Scientist: An exposed tryptophan, a few other aromatic rings and loops dotted with carboxylates make a surface that is partly greasy and partly charged. How does a binder deal with both? The target is a lipoyl-binding domain-containing protein from Acidobacteriota, and the binder is a 79-residue minibinder.

Target sequence: MIIRAEWPGYVVGVLVSPGQEVEEDESLMLLEGTDSGHTPFYVSAPESGKIKRILLEEGDFAEEDDELLELAEME

Starting binder sequence: SSLEEGLSPAERERERELRRLWMELWIEFYRIARENGVSEEALWRAFWEMLREFRRRGIIEPEELREMFRRHLERLLSQ

Modelled complex:
């Protein structure tokens, strides 16, 4: 499954690596919003799985619905 | 996720509209709170608390979202 940005923001932290197993609600990325407060928001795993790919990295800008990570089911 | 696989085009559009409304409400929430001296830290906690409530309640109606934001803002300003 592809995990997408809910809101526009800059990627300020990638908290996981390809091949890493994650649990539901585990934080995967930290973004800084484009609102006046530059609100920090975490991108969380919607379910347990394994990180297959990381599609944006620290310093990249994500628009709404941009692809951030690919999460695969555990084998 | 199952959401991506199970949503009609209309349901996906409604979800996107709700996310945009979230940010519109948040921008106003933030502005009002800051004008009333609320710290950035308290505002970030409120954002995350509201997001958890939003997910837990499964809010899909704009009126419920507006009510949630209003209630949290009132609480924050009364402190």
């Amino acid at each position: 499954m592809i995990i997408r940005a809910e809101w526009p923001g800059y990627v300020v932290g990638v908290l996981v690596s390809p091949g890493q197993e994650v649990e539901e609600d585990e934080s995967l990325m930290l973004l800084e919003g484009t609102d006046s407060g530059h609100t920090p928001f975490y991108v969380s795993a919607p379910e347990s799985g394994k990180i297959k790919r990381i599609l944006l990295e620290e310093g990249d800008f994500a628009e709404e619905d941009d692809e951030l990570l690919e999460l695969a089911e555990m084998e | 996720s199952s959401l991506e696989e199970g949503l009609s085009p209309a349901e996906r559009e409604r979800e996107r509209e709700l996310r945009r409304l979230w940010m519109e409400l948040w921008i106003e929430f933030y502005r009002i709170a800051r004008e009333n001296g609320v710290s950035e830290e308290a505002l970030w906690r409120a954002f995350w608390e509201m997001l958890r409530e939003f997910r837990r309640r499964g809010i899909i109606e704009p009126e419920e979202l507006r009510e949630m934001f209003r209630r949290h803002l009132e609480r924050l300003l009364s402190q």

Colleague: Each effect comes from assessing a modelled interface, so structures and outcomes alike are computed rather than measured.

Scientist: Do the binder edits Trp26→Arg and Glu40→Tyr together make it less effective at binding?

Colleague: Yes, it is predicted to be less effective. The first helix trades a ring for a charge, and the second does the reverse. Neither this design nor the start can be placed reliably on the target, so contacts offer no explanation. The start stays.

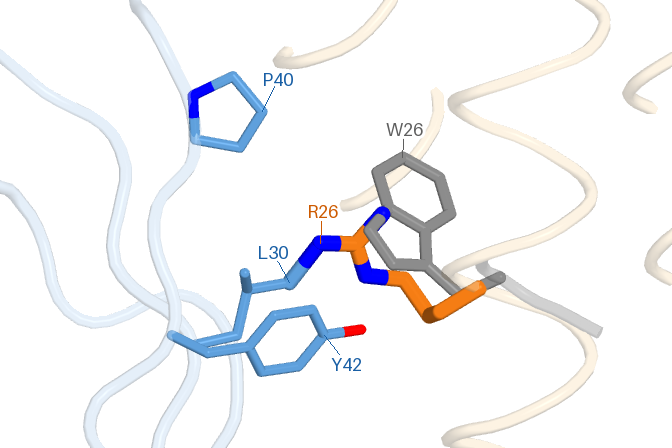
Binder Trp26→Arg in overlay, with the old side chain gray, the new one orange, and target Leu30, Pro40 and Tyr42 blue. The close-ups each come from a single predicted structure, whose polar contacts are dashed; a bond that most other predictions lack is treated as absent in the text.

Scientist: Is the Trp22→Phe design worse at binding than the start?

Colleague: No, it's predicted to be far better, and becomes the best design so far. The binder now takes a definite position, with Phe22 on its first helix resting against target Trp7. The smaller ring may fit where the bulkier indole cannot.

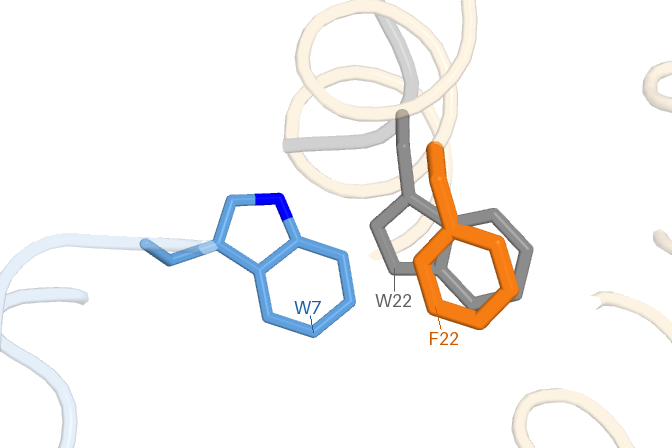
Binder Trp22→Phe with target Trp7.

Scientist: Should adding Leu3→Ile and Arg19→Glu be considered a downgrade?

Colleague: Yes, a large predicted downgrade, so neither is kept. Binder Leu3, in a loop, has no lasting contact. Arg19, on the first helix, forms salt bridges with target Glu64 and Asp65, and lies against and hydrogen-bonds to Glu6 and Trp7. With the edits, the complex becomes uncertain. Charge repulsion is a likely cause, though the pair doesn't isolate it.

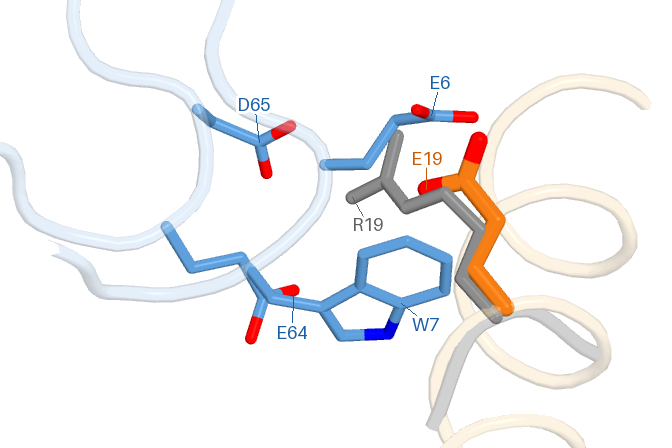
Binder Arg19→Glu in overlay, with target Glu6, Trp7, Glu64 and Asp65.

Scientist: Does Met23→Ile push affinity up or down?

Colleague: Sharply down, in the prediction, so methionine stays. From the first helix, Met23 nestles against target Trp7 and Asp35, whereas isoleucine leaves no convincing binding arrangement. Both are hydrophobic, so shape probably matters: a flexible, unbranched chain can reach where a shorter, branched one cannot.

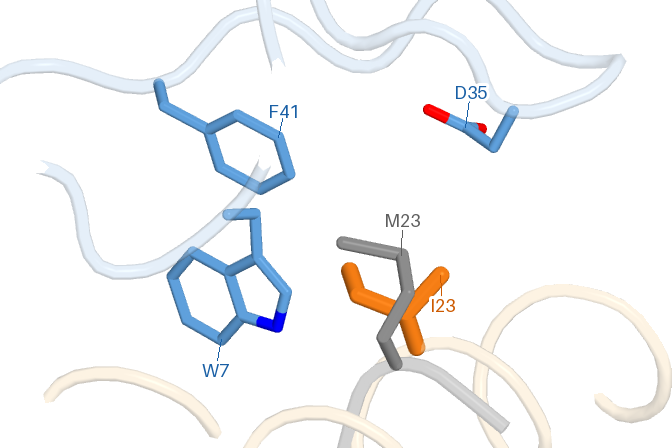
Binder Met23→Ile with target Trp7, Asp35 and Phe41.

Scientist: Is Ser1→Thr with Phe47→Arg a gain or a loss, in your view?

Colleague: Seemingly a heavy loss of predicted binding, and both are dropped. Binder Ser1, at the chain's tip, has no regular partner, but Phe47 on the second helix presses against target Thr39 and Phe41. The edited binder finds no clear placement, plausibly because a charge replaces a packed ring, although the edits aren't separated.

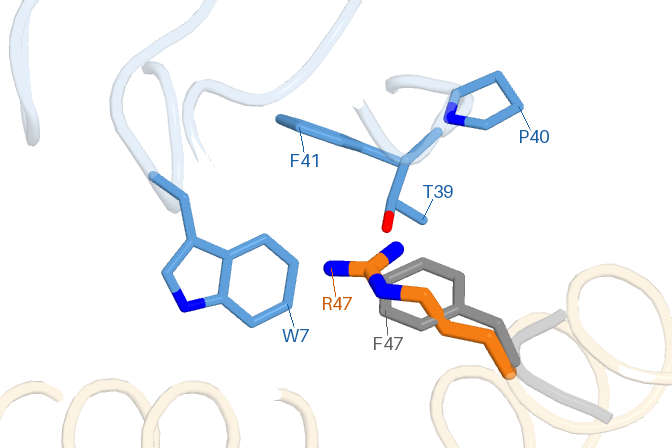
Binder Phe47→Arg in overlay, with target Trp7, Thr39, Pro40 and Phe41.

Scientist: Does Glu4→Ile render the binder less effective?

Colleague: No, it's predicted to be about equally effective. Neither side chain at this loop position touches the target consistently, which may be why the charge matters little. Glu4 remains.

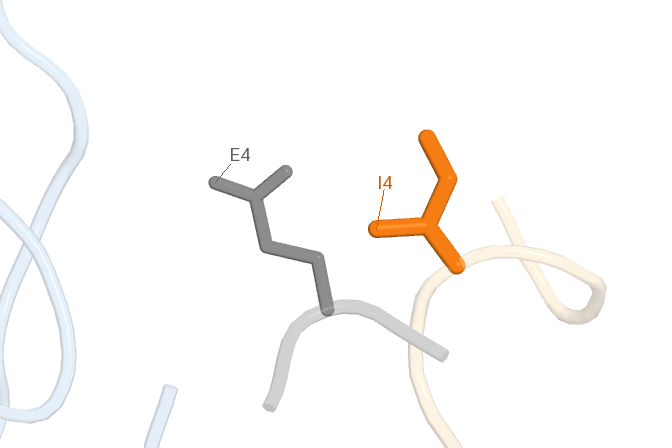
Binder Glu4→Ile in overlay, with no target residue near enough to draw.

Scientist: Is the design with Leu3→Phe and Arg55→Lys worse than the best design so far?

Colleague: Yes, worse as modelled, so it's set aside. Binder position 3 has no steady contact either way. Arg55, on the second helix, pairs with target Glu6 and hydrogen-bonds to Ser44 and the Tyr42 backbone. Lysine keeps only the salt bridge, the binder shifts, and its Trp44 leaves target Thr39. Arginine's broader hydrogen-bonding group may be what is missed, though Phe3 could contribute.

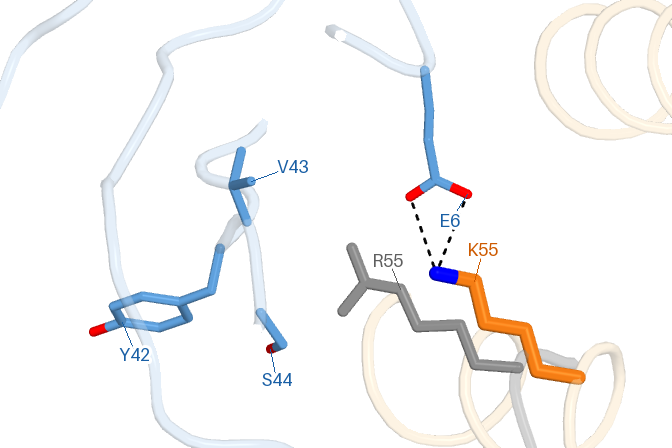
Binder Arg55→Lys with target Glu6, Tyr42, Val43 and Ser44.

Scientist: Should Trp44→Arg count as a downgrade?

Colleague: No, a large predicted upgrade, and it's carried forward. On the second helix, tryptophan lies against target Gly37, Thr39 and Pro40, while arginine lies against Tyr42, and the binder resettles. Its Met23 gains target Phe41, its Ile27 gains Thr39, and its Trp26 moves a hydrogen bond from Thr39 to the Pro40 backbone. Meanwhile binder Tyr30 loses target Gly37, and binder Phe47 loses Thr39. The benefit may come from this whole rearrangement.

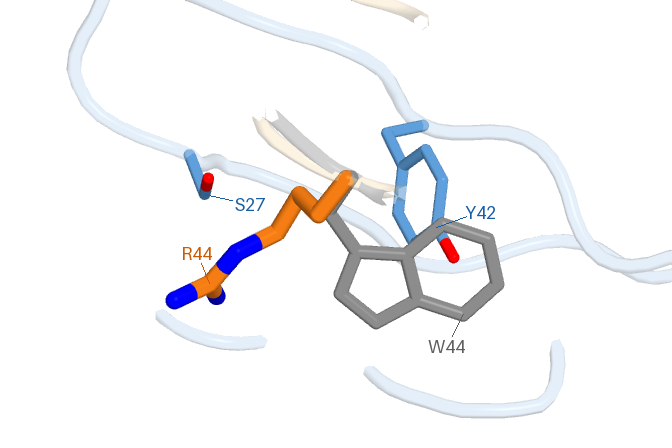
Binder Trp44→Arg in overlay, with target Ser27 and Tyr42.

Scientist: Which way do Arg16→Lys and Phe22→Gln together move affinity?

Colleague: Far down, as computed, and neither is retained. Arg16, on the first helix, bridges to target Glu64 and Asp65, and binder Phe22 meets target Trp7. After the edits, no dependable complex emerges. Lysine preserves the charge while glutamine gives up the ring, so I suspect position 22, without proof.

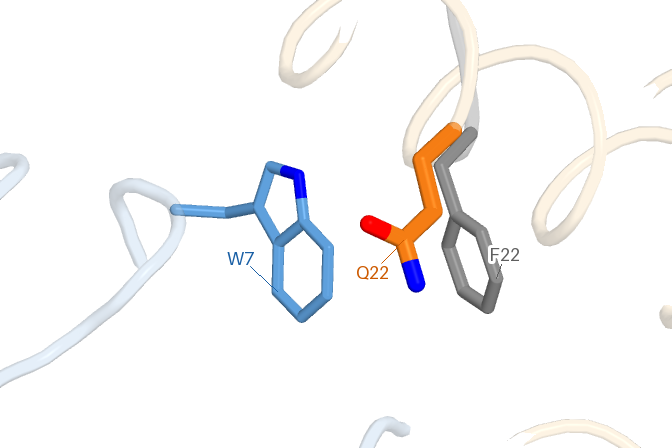
Binder Phe22→Gln in overlay, with target Trp7.

Scientist: Would you call Arg16→Asn with Arg55→Phe a gain or a loss?

Colleague: Seemingly a large loss in the prediction, so both arginines stay. Neutral side chains cannot make Arg16's salt bridges to target Glu64 and Asp65, or Arg55's to target Glu6, and the binder's position becomes unclear. Losing charge pairs on both helices is probably costly, but each edit's share is unknown.

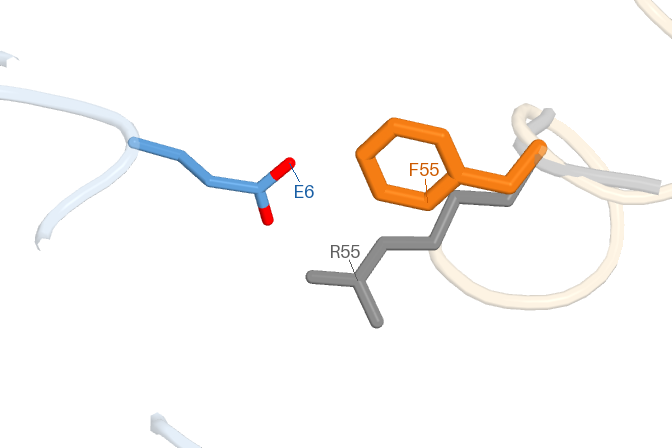
Binder Arg55→Phe in overlay, with target Glu6.

Scientist: Does Arg19→Met make the binder less effective?

Colleague: Yes, it's expected to be far less effective, and isn't kept. Methionine might mimic arginine's packing against target Glu6 and Trp7, but its side chain cannot pair with Glu64 and Asp65 or donate a hydrogen bond to the Glu6 backbone. No reliable placement remains, suggesting that length alone is not enough.

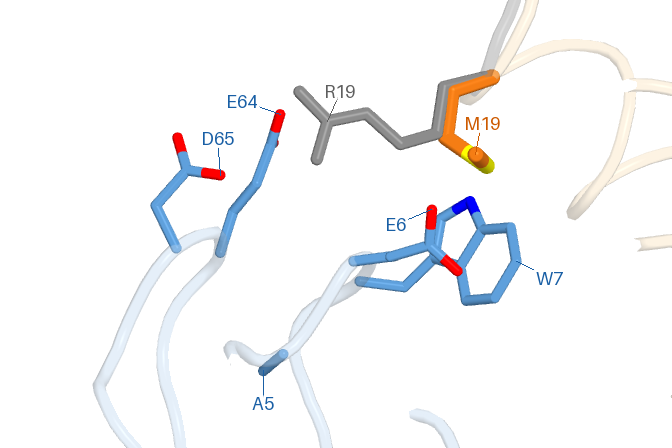
Binder Arg19→Met in overlay, with target Glu6, Trp7, Glu64 and Asp65.

Scientist: Is the design with Phe22→Asp and Arg44→Met worse than the best design so far?

Colleague: Yes, far worse by prediction, so it's discarded. The original side chains rest on target Trp7 and Tyr42 respectively, and their replacements yield no well-defined complex. A carboxylate is probably a poor partner for the face of an indole, though Met44 may also contribute.

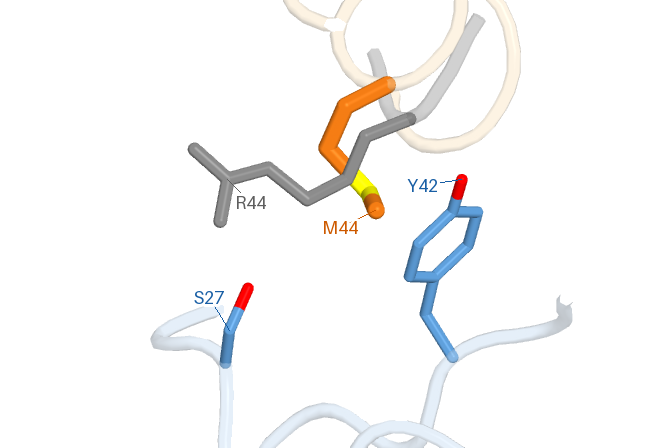
Binder Arg44→Met in overlay, with target Ser27 and Tyr42.

Scientist: Should we regard Arg52→Glu as a downgrade?

Colleague: No, a predicted upgrade, giving the new best design so far. Arg52, on the second helix, makes a salt bridge with target Asp25, while glutamate has no persistent contact. The contacts don't explain this improvement.

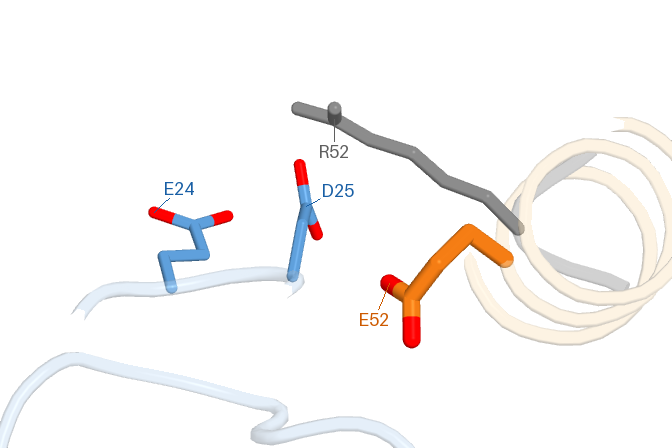
Binder Arg52→Glu with target Glu24 and Asp25.

Scientist: Does Arg19→Glu on its own push affinity up or down?

Colleague: Down, as modelled, so Arg19 stays. Its backbone hydrogen bond to target Trp7 survives, but the salt bridges to Glu6, Glu64 and Asp65 vanish. The new carboxylate sits near target Glu6 and Glu64, which presumably repel it. The drop is smaller than with the earlier edits here, but the surrounding binder differs too.

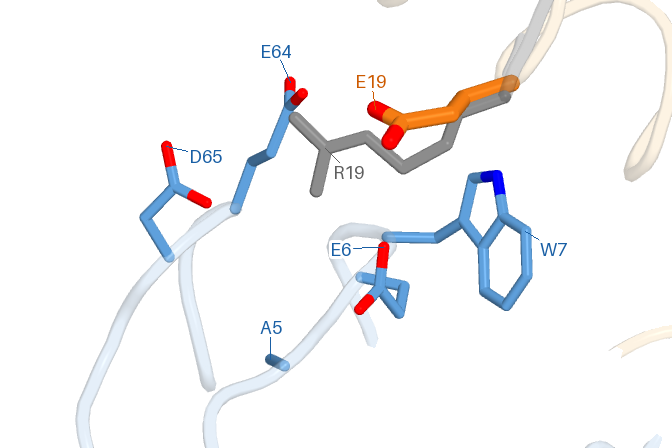
Binder Arg19→Glu with target Glu6, Trp7, Glu64 and Asp65.

Scientist: Is Glu15→Tyr with Trp48→Leu a gain or a loss?

Colleague: Seemingly a gain in predicted binding, and both are carried forward. On the first helix, Glu15 has no stable contact and tyrosine just grazes target Glu6. On the second, Trp48 hydrogen-bonds to target Asp25 and packs against it and Ser44, whereas leucine only brushes those two, Ser27 and Tyr42. Elsewhere, binder Arg19 regains its hydrogen bond to the target's Glu6 backbone, binder Trp26 and Glu52 settle against target Thr39 and Asp25 respectively, and binder Leu51 loses target Trp7. Less bulk may let neighbours seat better, but neither edit can take sole credit.

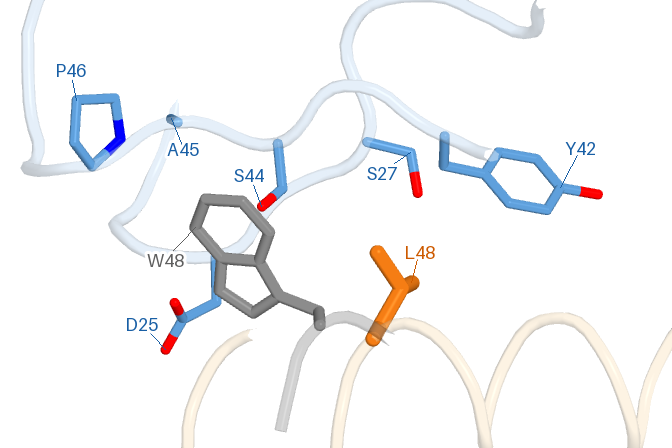
Binder Trp48→Leu with target Asp25, Ser27, Tyr42 and Ser44.

Scientist: Does Phe22→Ile leave the binder less effective?

Colleague: Yes, far less effective in the prediction, so phenylalanine stays. Without that ring against target Trp7, the binder has no trustworthy placement. Since tryptophan also fares poorly, the position seems to need a flat ring of modest size, beyond simple hydrophobicity.

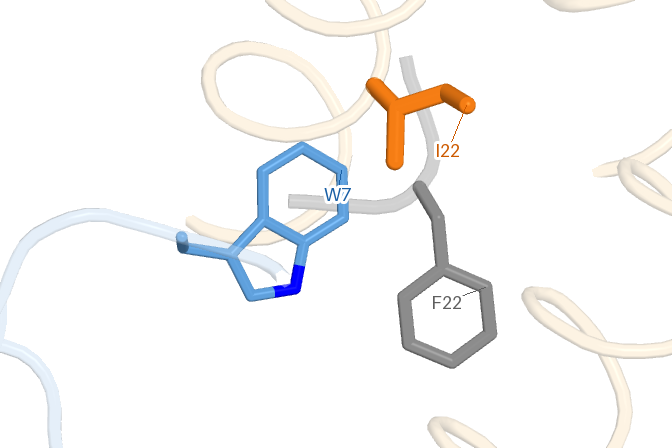
Binder Phe22→Ile with target Trp7.

Scientist: Which design comes out best overall?

Colleague: The one carrying Glu15→Tyr, Trp22→Phe, Trp44→Arg, Trp48→Leu and Arg52→Glu. It is predicted to bind far better than the start, with a confidently modelled interface.

Its sequence: SSLEEGLSPAERERYRELRRLFMELWIEFYRIARENGVSEEALRRAFLEMLEEFRRRGIIEPEELREMFRRHLERLLSQ

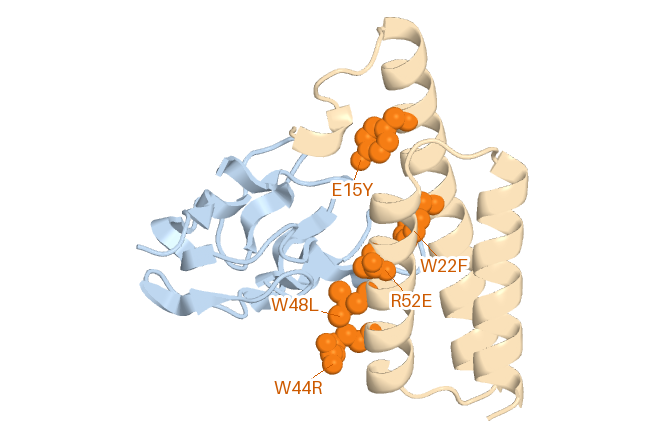
The whole final complex, with the target pale blue, the binder pale orange and side chains that differ from the start as orange spheres.

Scientist: So what does this target want from a binder?

Colleague: The predictions favor closely fitted nonpolar side chains around target Trp7 and Phe41: phenylalanine at binder position 22, methionine at 23 and probably phenylalanine at 47. Binder Trp26, Ile27 and Tyr30 cover the area around target Thr39, though none is varied alone. At binder position 44, arginine beside target Tyr42 is preferred to tryptophan.

Around that core, they favor arginines facing the target's acids. Binder Arg19 has the clearest support, joining Arg16 at target Glu64 and Asp65, while binder Arg55 reaches target Glu6 and Ser44. The evidence for 16 and 55 comes from paired edits. Not every salt bridge is worth keeping, since glutamate does better than arginine at binder position 52. The things to avoid in the binder are a neutral or acidic residue at 19, branching at 22 or 23, an oversized ring at 22, and probably polar replacements for the rings at 22 and 47.